The target was a bacterial antitoxin: MAEVTIKIPDDIKDILGEINEMIYVEAVKEIARKKITYVQRRLKEMRKKIAIYEAKYGKSYGEFSQNVPDTLKGHDDWIEWSYLVDIADELAKKIEKLRFLIG

The starting design was a 94-residue minibinder: MSFKEFRKEVEKFILEYIEENGLEKLDPKKREKIIDEVLDMLLGKGGYYYKKFEKYVEERYEEDEDPEEKAKKLLKKMVEHIFESKLRKLLEKQ

Predicted complex (target, then binder):
């Protein structure tokens, strides 16, 4: 058994203290179940956009980053592609955490 | 952030890149040329990248607890990327 401390609004403090502890665990799991579908959809959208850049340049992000064309469009595409990769990684890690919470 | 603040950050990241990579030893004329080209790309072009970074901050606001700090990290990556690209091309011509 472990304890986690969180900050809560004062106006609901007493009510939350009266709720059975297992209800909190089940509420977290229920929220995680709803959230994981949304996050999975977001990740699919990011990967679709990444695939467009992969097709455009015939390269992976790592390969493209090593020799980006020295043009406005080349640098612009690199920054956008870099942004998408970062978001996709963050979303993939969030999915992993949500799966763990659901059990 | 304002354009004045954006410019200040770009200039700061350029100086940091030069210091971190020992580029104070580079020929001063070549170093100045690269700096001018980086500044023209990021600050010129009708403010293209300033407007783009404002948009990135707006798009990340709901997803991030600190969207401005994330935008600064992206800007630092862009400064380093462009500087390195220009430096590599300059050295290849020798």
């Amino acid at each position: 058994m472990a304890e986690v401390t969180i900050k809560i609004p004062d106006d609901i403090k007493d009510i939350l203290g009266e709720i059975n502890e297992m209800i909190y665990v089940e509420a977290v799991k229920e929220i995680a179940r709803k959230k994981i579908t949304y996050v999975q959809r977001r990740l699919k959208e990011m990967r679709k956009k990444i695939a467009i850049y992969e097709a455009k340049y015939g390269k992976s992000y790592g390969e493209f980053s090593q020799n980006v064309p020295d043009t406005l469009k080349g640098h612009d595409d690199w920054i956008e592609w870099s942004y998408l990769v970062d978001i996709a990684d963050e979303l993939a890690k969030k999915i992993e955490k949500l799966r763990f919470l659901i059990g | 952030m304002s354009f004045k603040e954006f410019r200040k950050e770009v200039e700061k990241f350029i100086l940091e890149y030069i210091e971190e990579n020992g580029l104070e030893k580079l020929d001063p004329k070549k170093r100045e040329k690269i700096i001018d080209e980086v500044l023209d790309m990021l600050l010129g072009k009708g403010g293209y990248y300033y407007k783009k970074f404002e948009k990135y901050v707006e798009e990340r606001y709901e997803e991030d607890e600190d969207p401005e700090e994330k935008a600064k990290k992206l800007l630092k990556k862009m400064v380093e990327h462009i500087f390195e690209s220009k430096l590599r091309k300059l050295l290849e011509k020798q």

The site was mostly helical. At its centre, the target offered the nonpolar and aromatic side chains of L72, H75, W78, I79 and Y83, among the acidic D70, D76, E80, D86 and E90. The binder met it mainly with its third and fourth helices. From the third, Y48 and Y49 lay against target L72 and D76. From the fourth, M78, H81 and I82 covered the centre, while lysines paired with the target's acids.

All structures and binding effects described here were computed, not measured. Each step began from the best design so far, and only predicted improvements were kept.

The first step checked F53L in silico, and it looked like a wash. Neither side chain at this third-helix position held steady contact with the target. Salt bridges from the binder's loop to target E90 and R42 disappeared without apparent cost.

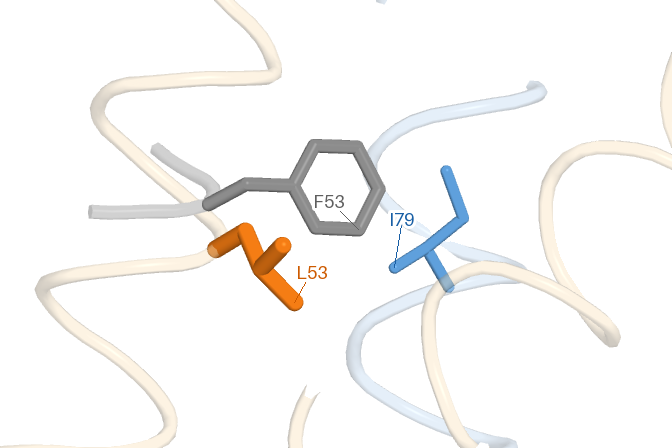
F53L is shown with target I79, with the old side chain gray, the new one orange and target residues blue. Only one of the repeated predictions is pictured each time, with dashes for its possible hydrogen bonds; the description keeps to bonds found in a majority of the models.

V57I+S85E, compared with the starting design, was predicted to reduce affinity. Binder V57 had made no lasting contact, and S85 had only grazed target D70 and H75. The variant could not be placed reliably, so repulsion between the new glutamate and target D70 remained a conjecture.

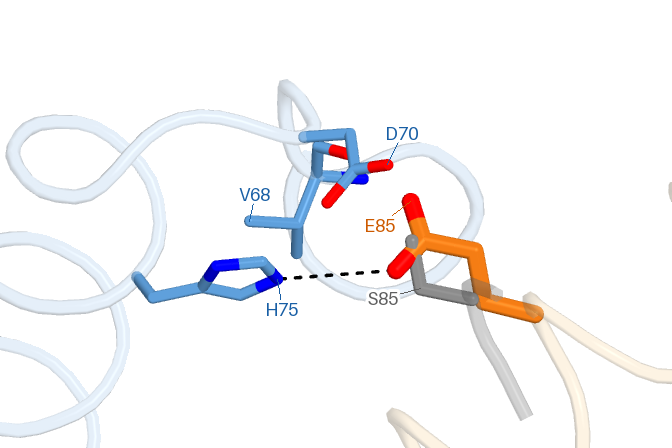
S85E is shown with target V68, D70 and H75.

The computed effect of I82A+K86Q on affinity was detrimental. In the fourth helix, I82 had rested on target H75, and K86 had formed a salt bridge with target D70. Losing either bulk or charge could have mattered, but no trustworthy arrangement emerged.

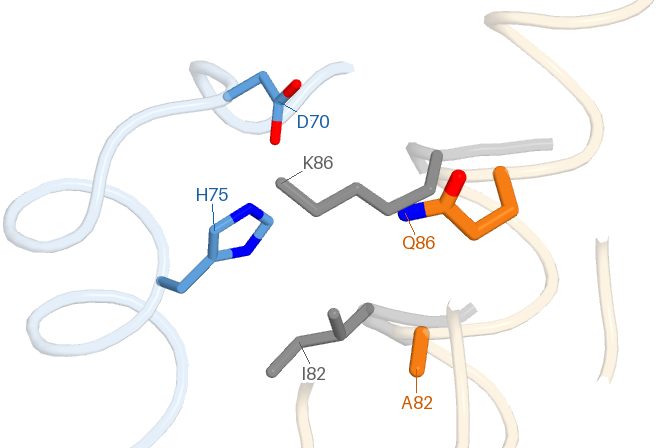
K86Q and I82A are shown with target D70 and H75.

Scoring Y48H+R60D suggested no change in predicted binding. Histidine kept the hydrogen bond to target D76. In the binder's loop, aspartate gave up arginine's salt bridge to target E90 and most of its packing, which hinted that these were dispensable.

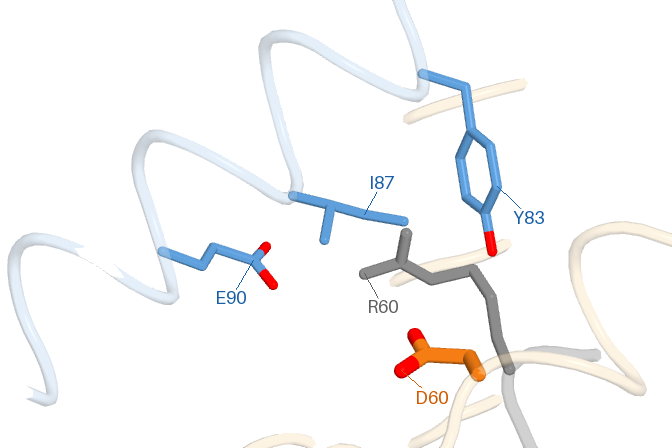
R60D is shown with target Y83, I87 and E90.

The effect of I82F was predicted to be stronger binding, and the substitution was carried forward. Isoleucine had touched target H75, whereas phenylalanine also reached target I79. The larger ring plausibly buried more of this nonpolar patch.

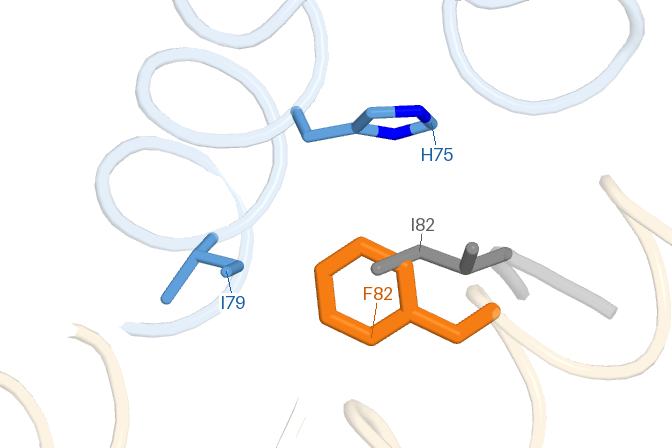
I82F is shown with target H75 and I79.

The model suggested that K89A left affinity where it was. Alanine removed a salt bridge from the fourth helix to target D70, perhaps tolerably because binder K86 lay near the same acid.

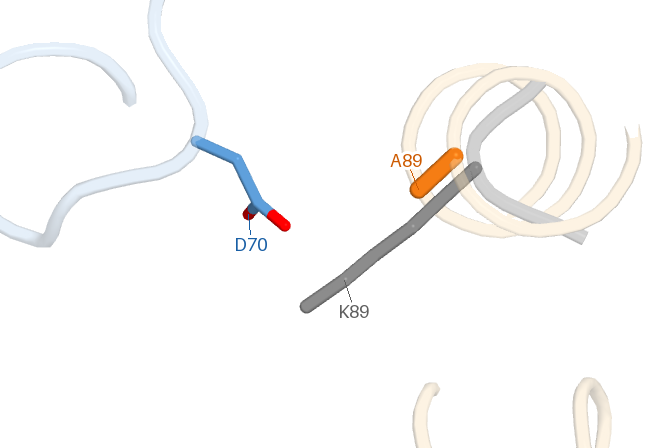
K89A is shown with target D70.

Checked in silico, Y48H+Y56L looked like an upgrade, and both third-helix substitutions stayed. H48 preserved the contacts with target D76. L56 still leaned on target E80 and Y83, though without tyrosine's hydrogen bond, and binder Y49 settled against target H75. Smaller side chains may have seated the helix better, but neither substitution was tried alone.

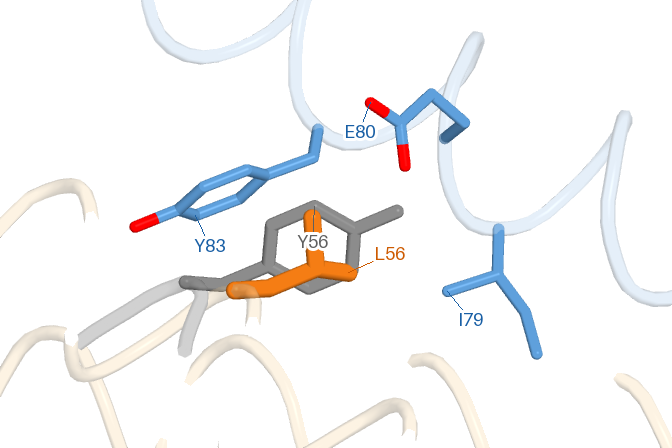
Y56L is shown with target I79, E80 and Y83.

Y49R, compared with the best design so far, was predicted to reduce affinity. Tyrosine had hydrogen-bonded to the backbone of target L72 and lain across target L72, H75 and I79. Arginine offered only a salt bridge to target D76, apparently a poor exchange for that packing.

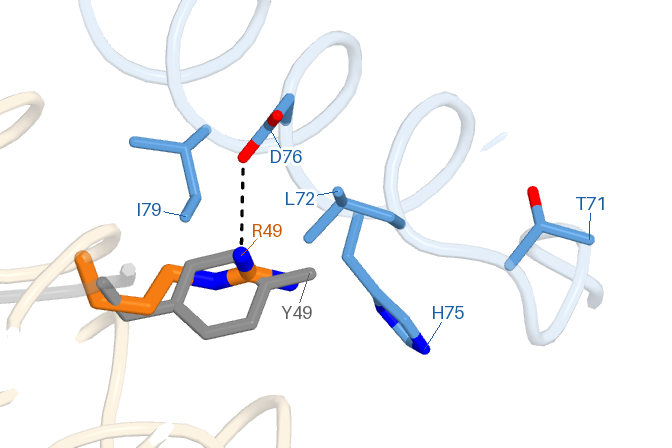
Y49R is shown with target T71, L72, H75, D76 and I79.

The modelled effect of F82Q on affinity was severely detrimental. Glutamine made a hydrogen bond to target H75 but lost the ring's packing against target H75 and I79. This position seemed to need nonpolar surface more than a polar bond.

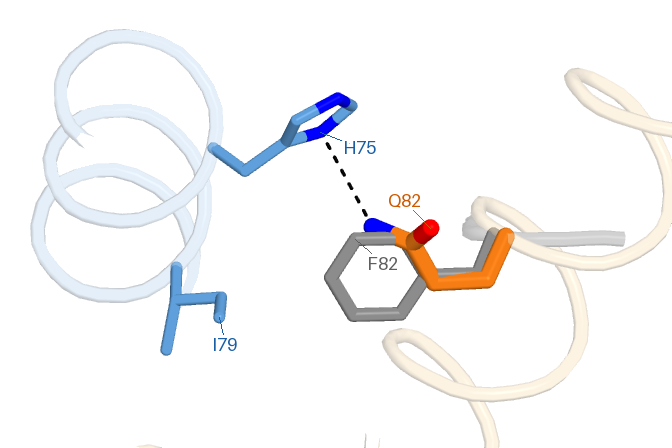
F82Q is shown with target H75 and I79.

Scoring Y49H left predicted binding about the same. Histidine lost the contacts with target L72 but stayed against target H75 and I79. Set beside the arginine result, this implied that a ring over that patch mattered more than the backbone hydrogen bond.

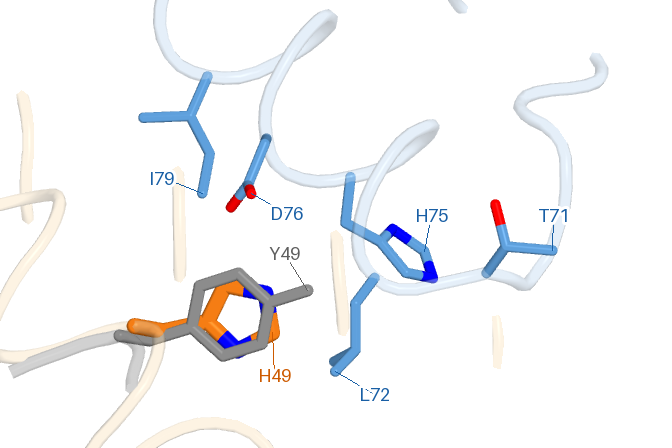
Y49H is shown with target T71, L72, H75, D76 and I79.

With L56I, binding was expected to be neither stronger nor weaker. Isoleucine kept contact with target Y83 and let go of target E80, while binder K52 reached target I79. Either aliphatic shape seemed to serve.

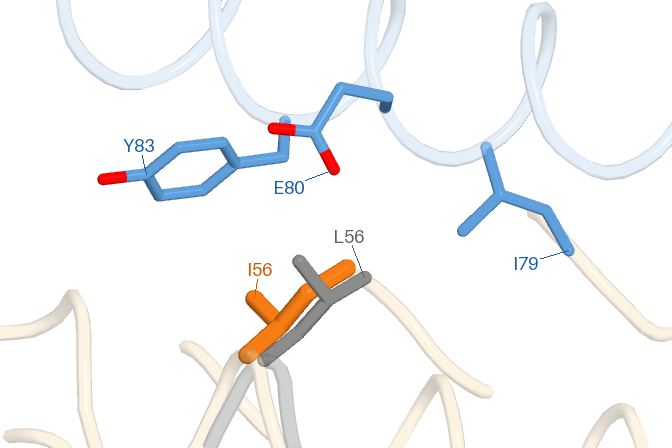
L56I is shown with target I79, E80 and Y83.

The model suggested that K52N+K89L left affinity about where it was. The lysines' salt bridges to target E80 and D70 vanished, though leucine still touched the latter. The binder shifted and found new contacts with target L72 and D76, which may have compensated.

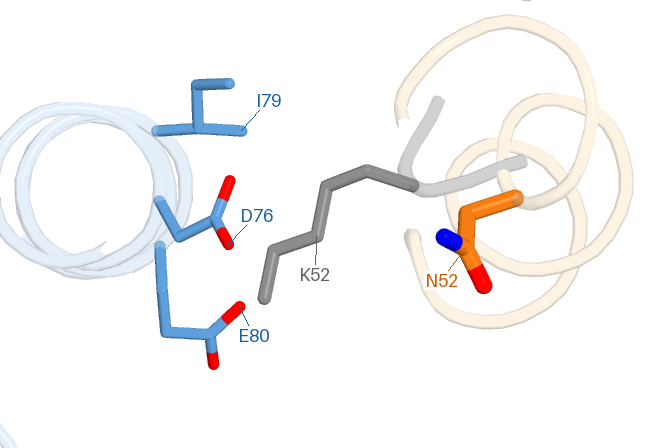
K52N is shown with target D76, I79 and E80.

In silico, K52H looked like an upgrade, and it was retained. Lysine had touched target D76 and paired with target E80. Histidine traded that salt bridge for a hydrogen bond to the backbone of target D76 and packing against target I79. A compact polar ring probably suited this border between acidic and nonpolar surface.

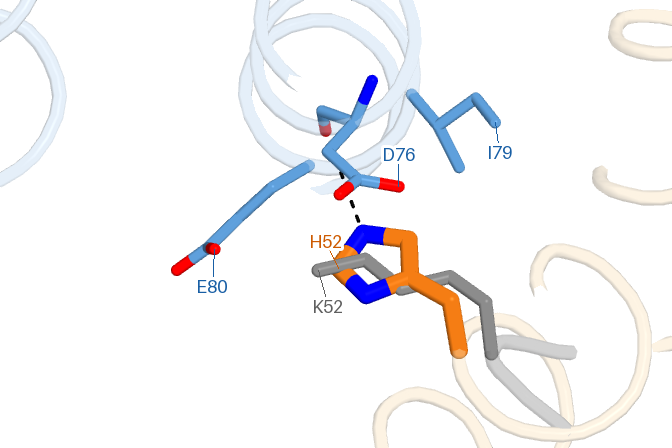
K52H is shown with target D76, I79 and E80.

M41L+M78L was predicted to reduce affinity sharply. M41, in the binder's second helix, had only brushed the target, and L78 added target W78 to methionine's contact with target I79. However, binder H52 lost its hydrogen bond and binder L56 some packing. Branched leucine may have fitted less well than flexible methionine, though the substitutions were not separated.

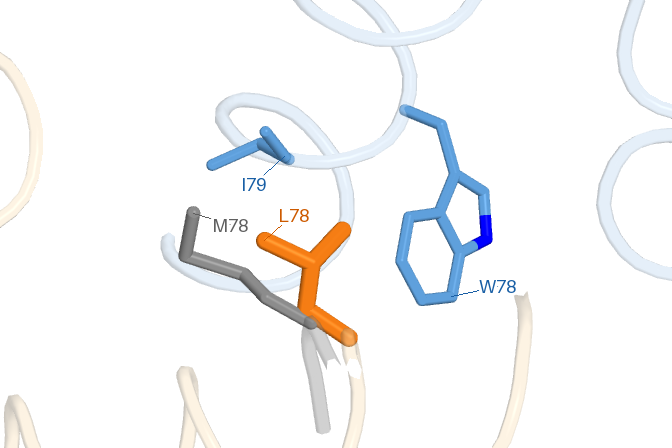
M78L is shown with target W78 and I79.

The predicted effect of K70S+K77E on affinity was strongly detrimental. These fourth-helix lysines had paired with target E90 and D86 respectively, and K77 had also hydrogen-bonded to target S82. No dependable complex was obtained, but removing positive charge and adding an acid beside acids was a plausible cause.

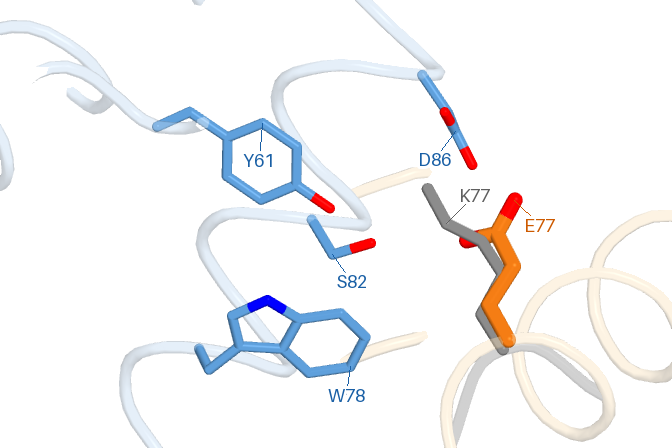
K77E is shown with target Y61, W78, S82 and D86, with the variant laid onto the earlier design's pose.

Scoring K86N+K89F gave much poorer predicted binding. Neither new side chain held on to target D70, the binder shifted, and its K77 lost contacts. Since K89 had been replaceable while K86 remained, the binder may have needed at least one lysine here, although phenylalanine's bulk could also have interfered.

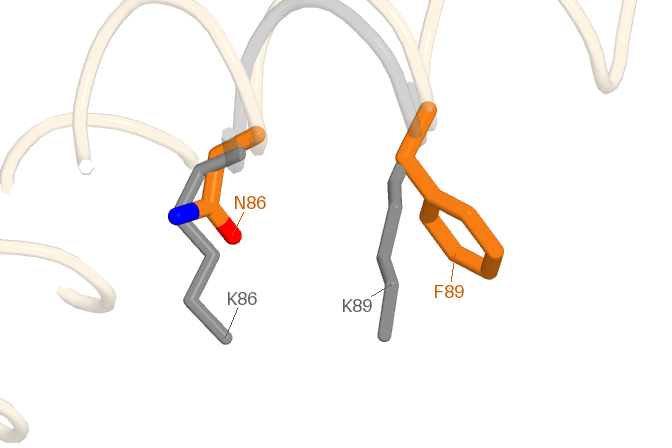
K89F and K86N are shown with the old binder laid onto the new pose and no target residue close enough to draw.

The effect of L74Y was predicted to be far weaker binding. This fourth-helix leucine had rested on target Y83, and tyrosine reached target D86 as well. Yet binder H52 and L56 lost contacts, suggesting that the larger side chain disturbed the neighbouring helix.

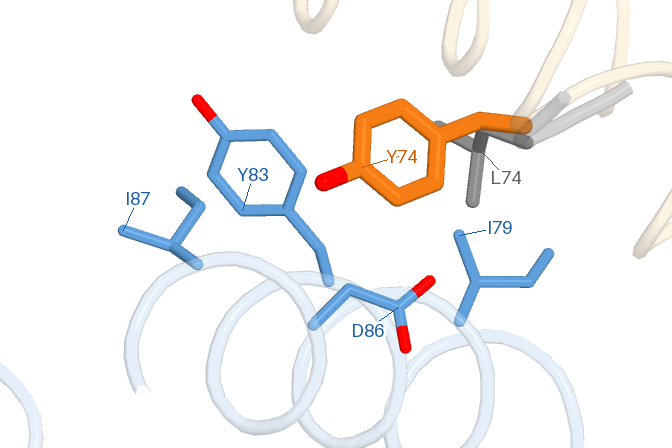
L74Y is shown with target I79, Y83, D86 and I87.

The model suggested that H81N left affinity far lower than before. Histidine had nestled among target V68, H75 and W78 and hydrogen-bonded to that H75. Asparagine kept only target W78 and bonded to target S82 instead, apparently too small to replace the ring.

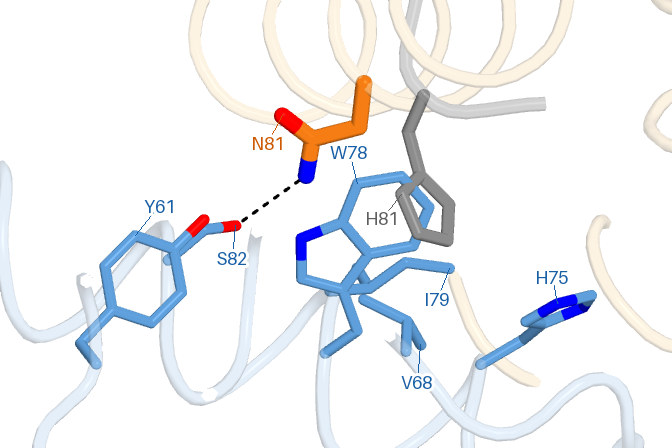
H81N is shown with target Y61, V68, H75, W78, I79 and S82.

Checked in silico, E63L+S85T looked like an upgrade, and both were kept. In the binder's loop, E63 had by then no steady partner, whereas leucine lay against target E90 and L91. In the fourth helix, threonine pressed on target D70 and H75, where serine had hardly reached. Either gain in packing could have contributed.

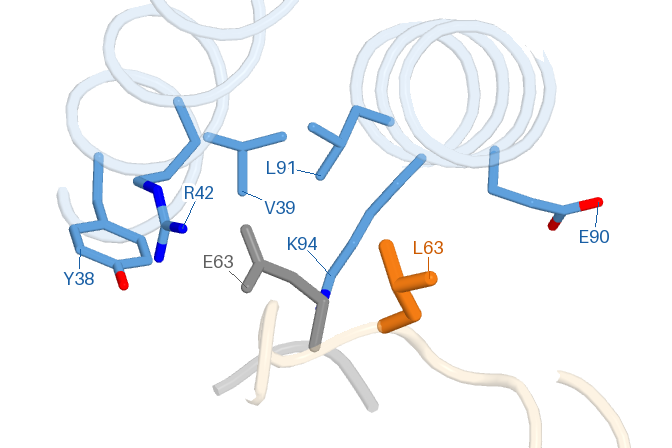
E63L is shown with target Y38, V39, R42, E90, L91 and K94.

That step gave the best design overall, Y48H+K52H+Y56L+E63L+I82F+S85T, which had a confidently modelled interface and was predicted to bind far better than the start.

Its sequence was: MSFKEFRKEVEKFILEYIEENGLEKLDPKKREKIIDEVLDMLLGKGGHYYKHFEKLVEERYELDEDPEEKAKKLLKKMVEHFFETKLRKLLEKQ

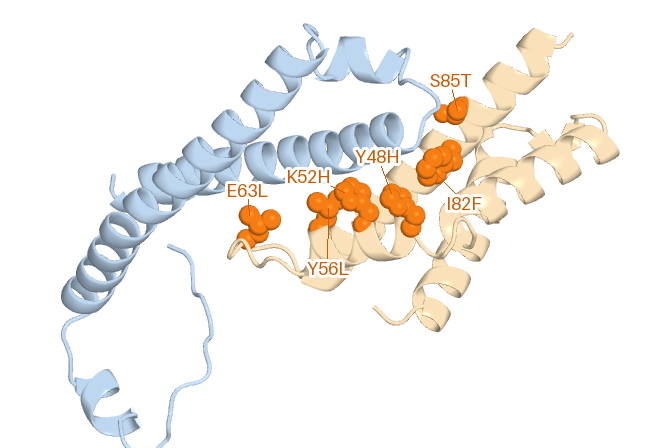
The final complex is shown with the target pale blue, the binder pale orange and the side chains that differ from the start as orange spheres.

So what did this target want from a binder? The predictions favored rings over the patch formed by target H75, W78 and I79: tyrosine or histidine at binder position 49, histidine at 52 and 81, and phenylalanine at 82. Beside these, they favored moderately sized nonpolar binder residues, namely leucine or isoleucine at 56, leucine at 74 and possibly methionine at 78, with L63 and T85 together extending the packing outward.

Paired substitutions also pointed to keeping positive charge toward the target's acids, with binder K77 facing target D86 and a lysine at binder 86 or 89 facing target D70, although several salt bridges appeared expendable. The predictions disfavored trading central rings for arginine or amides, enlarging binder position 74 to tyrosine and, less certainly, placing glutamate opposite target D70 or D86.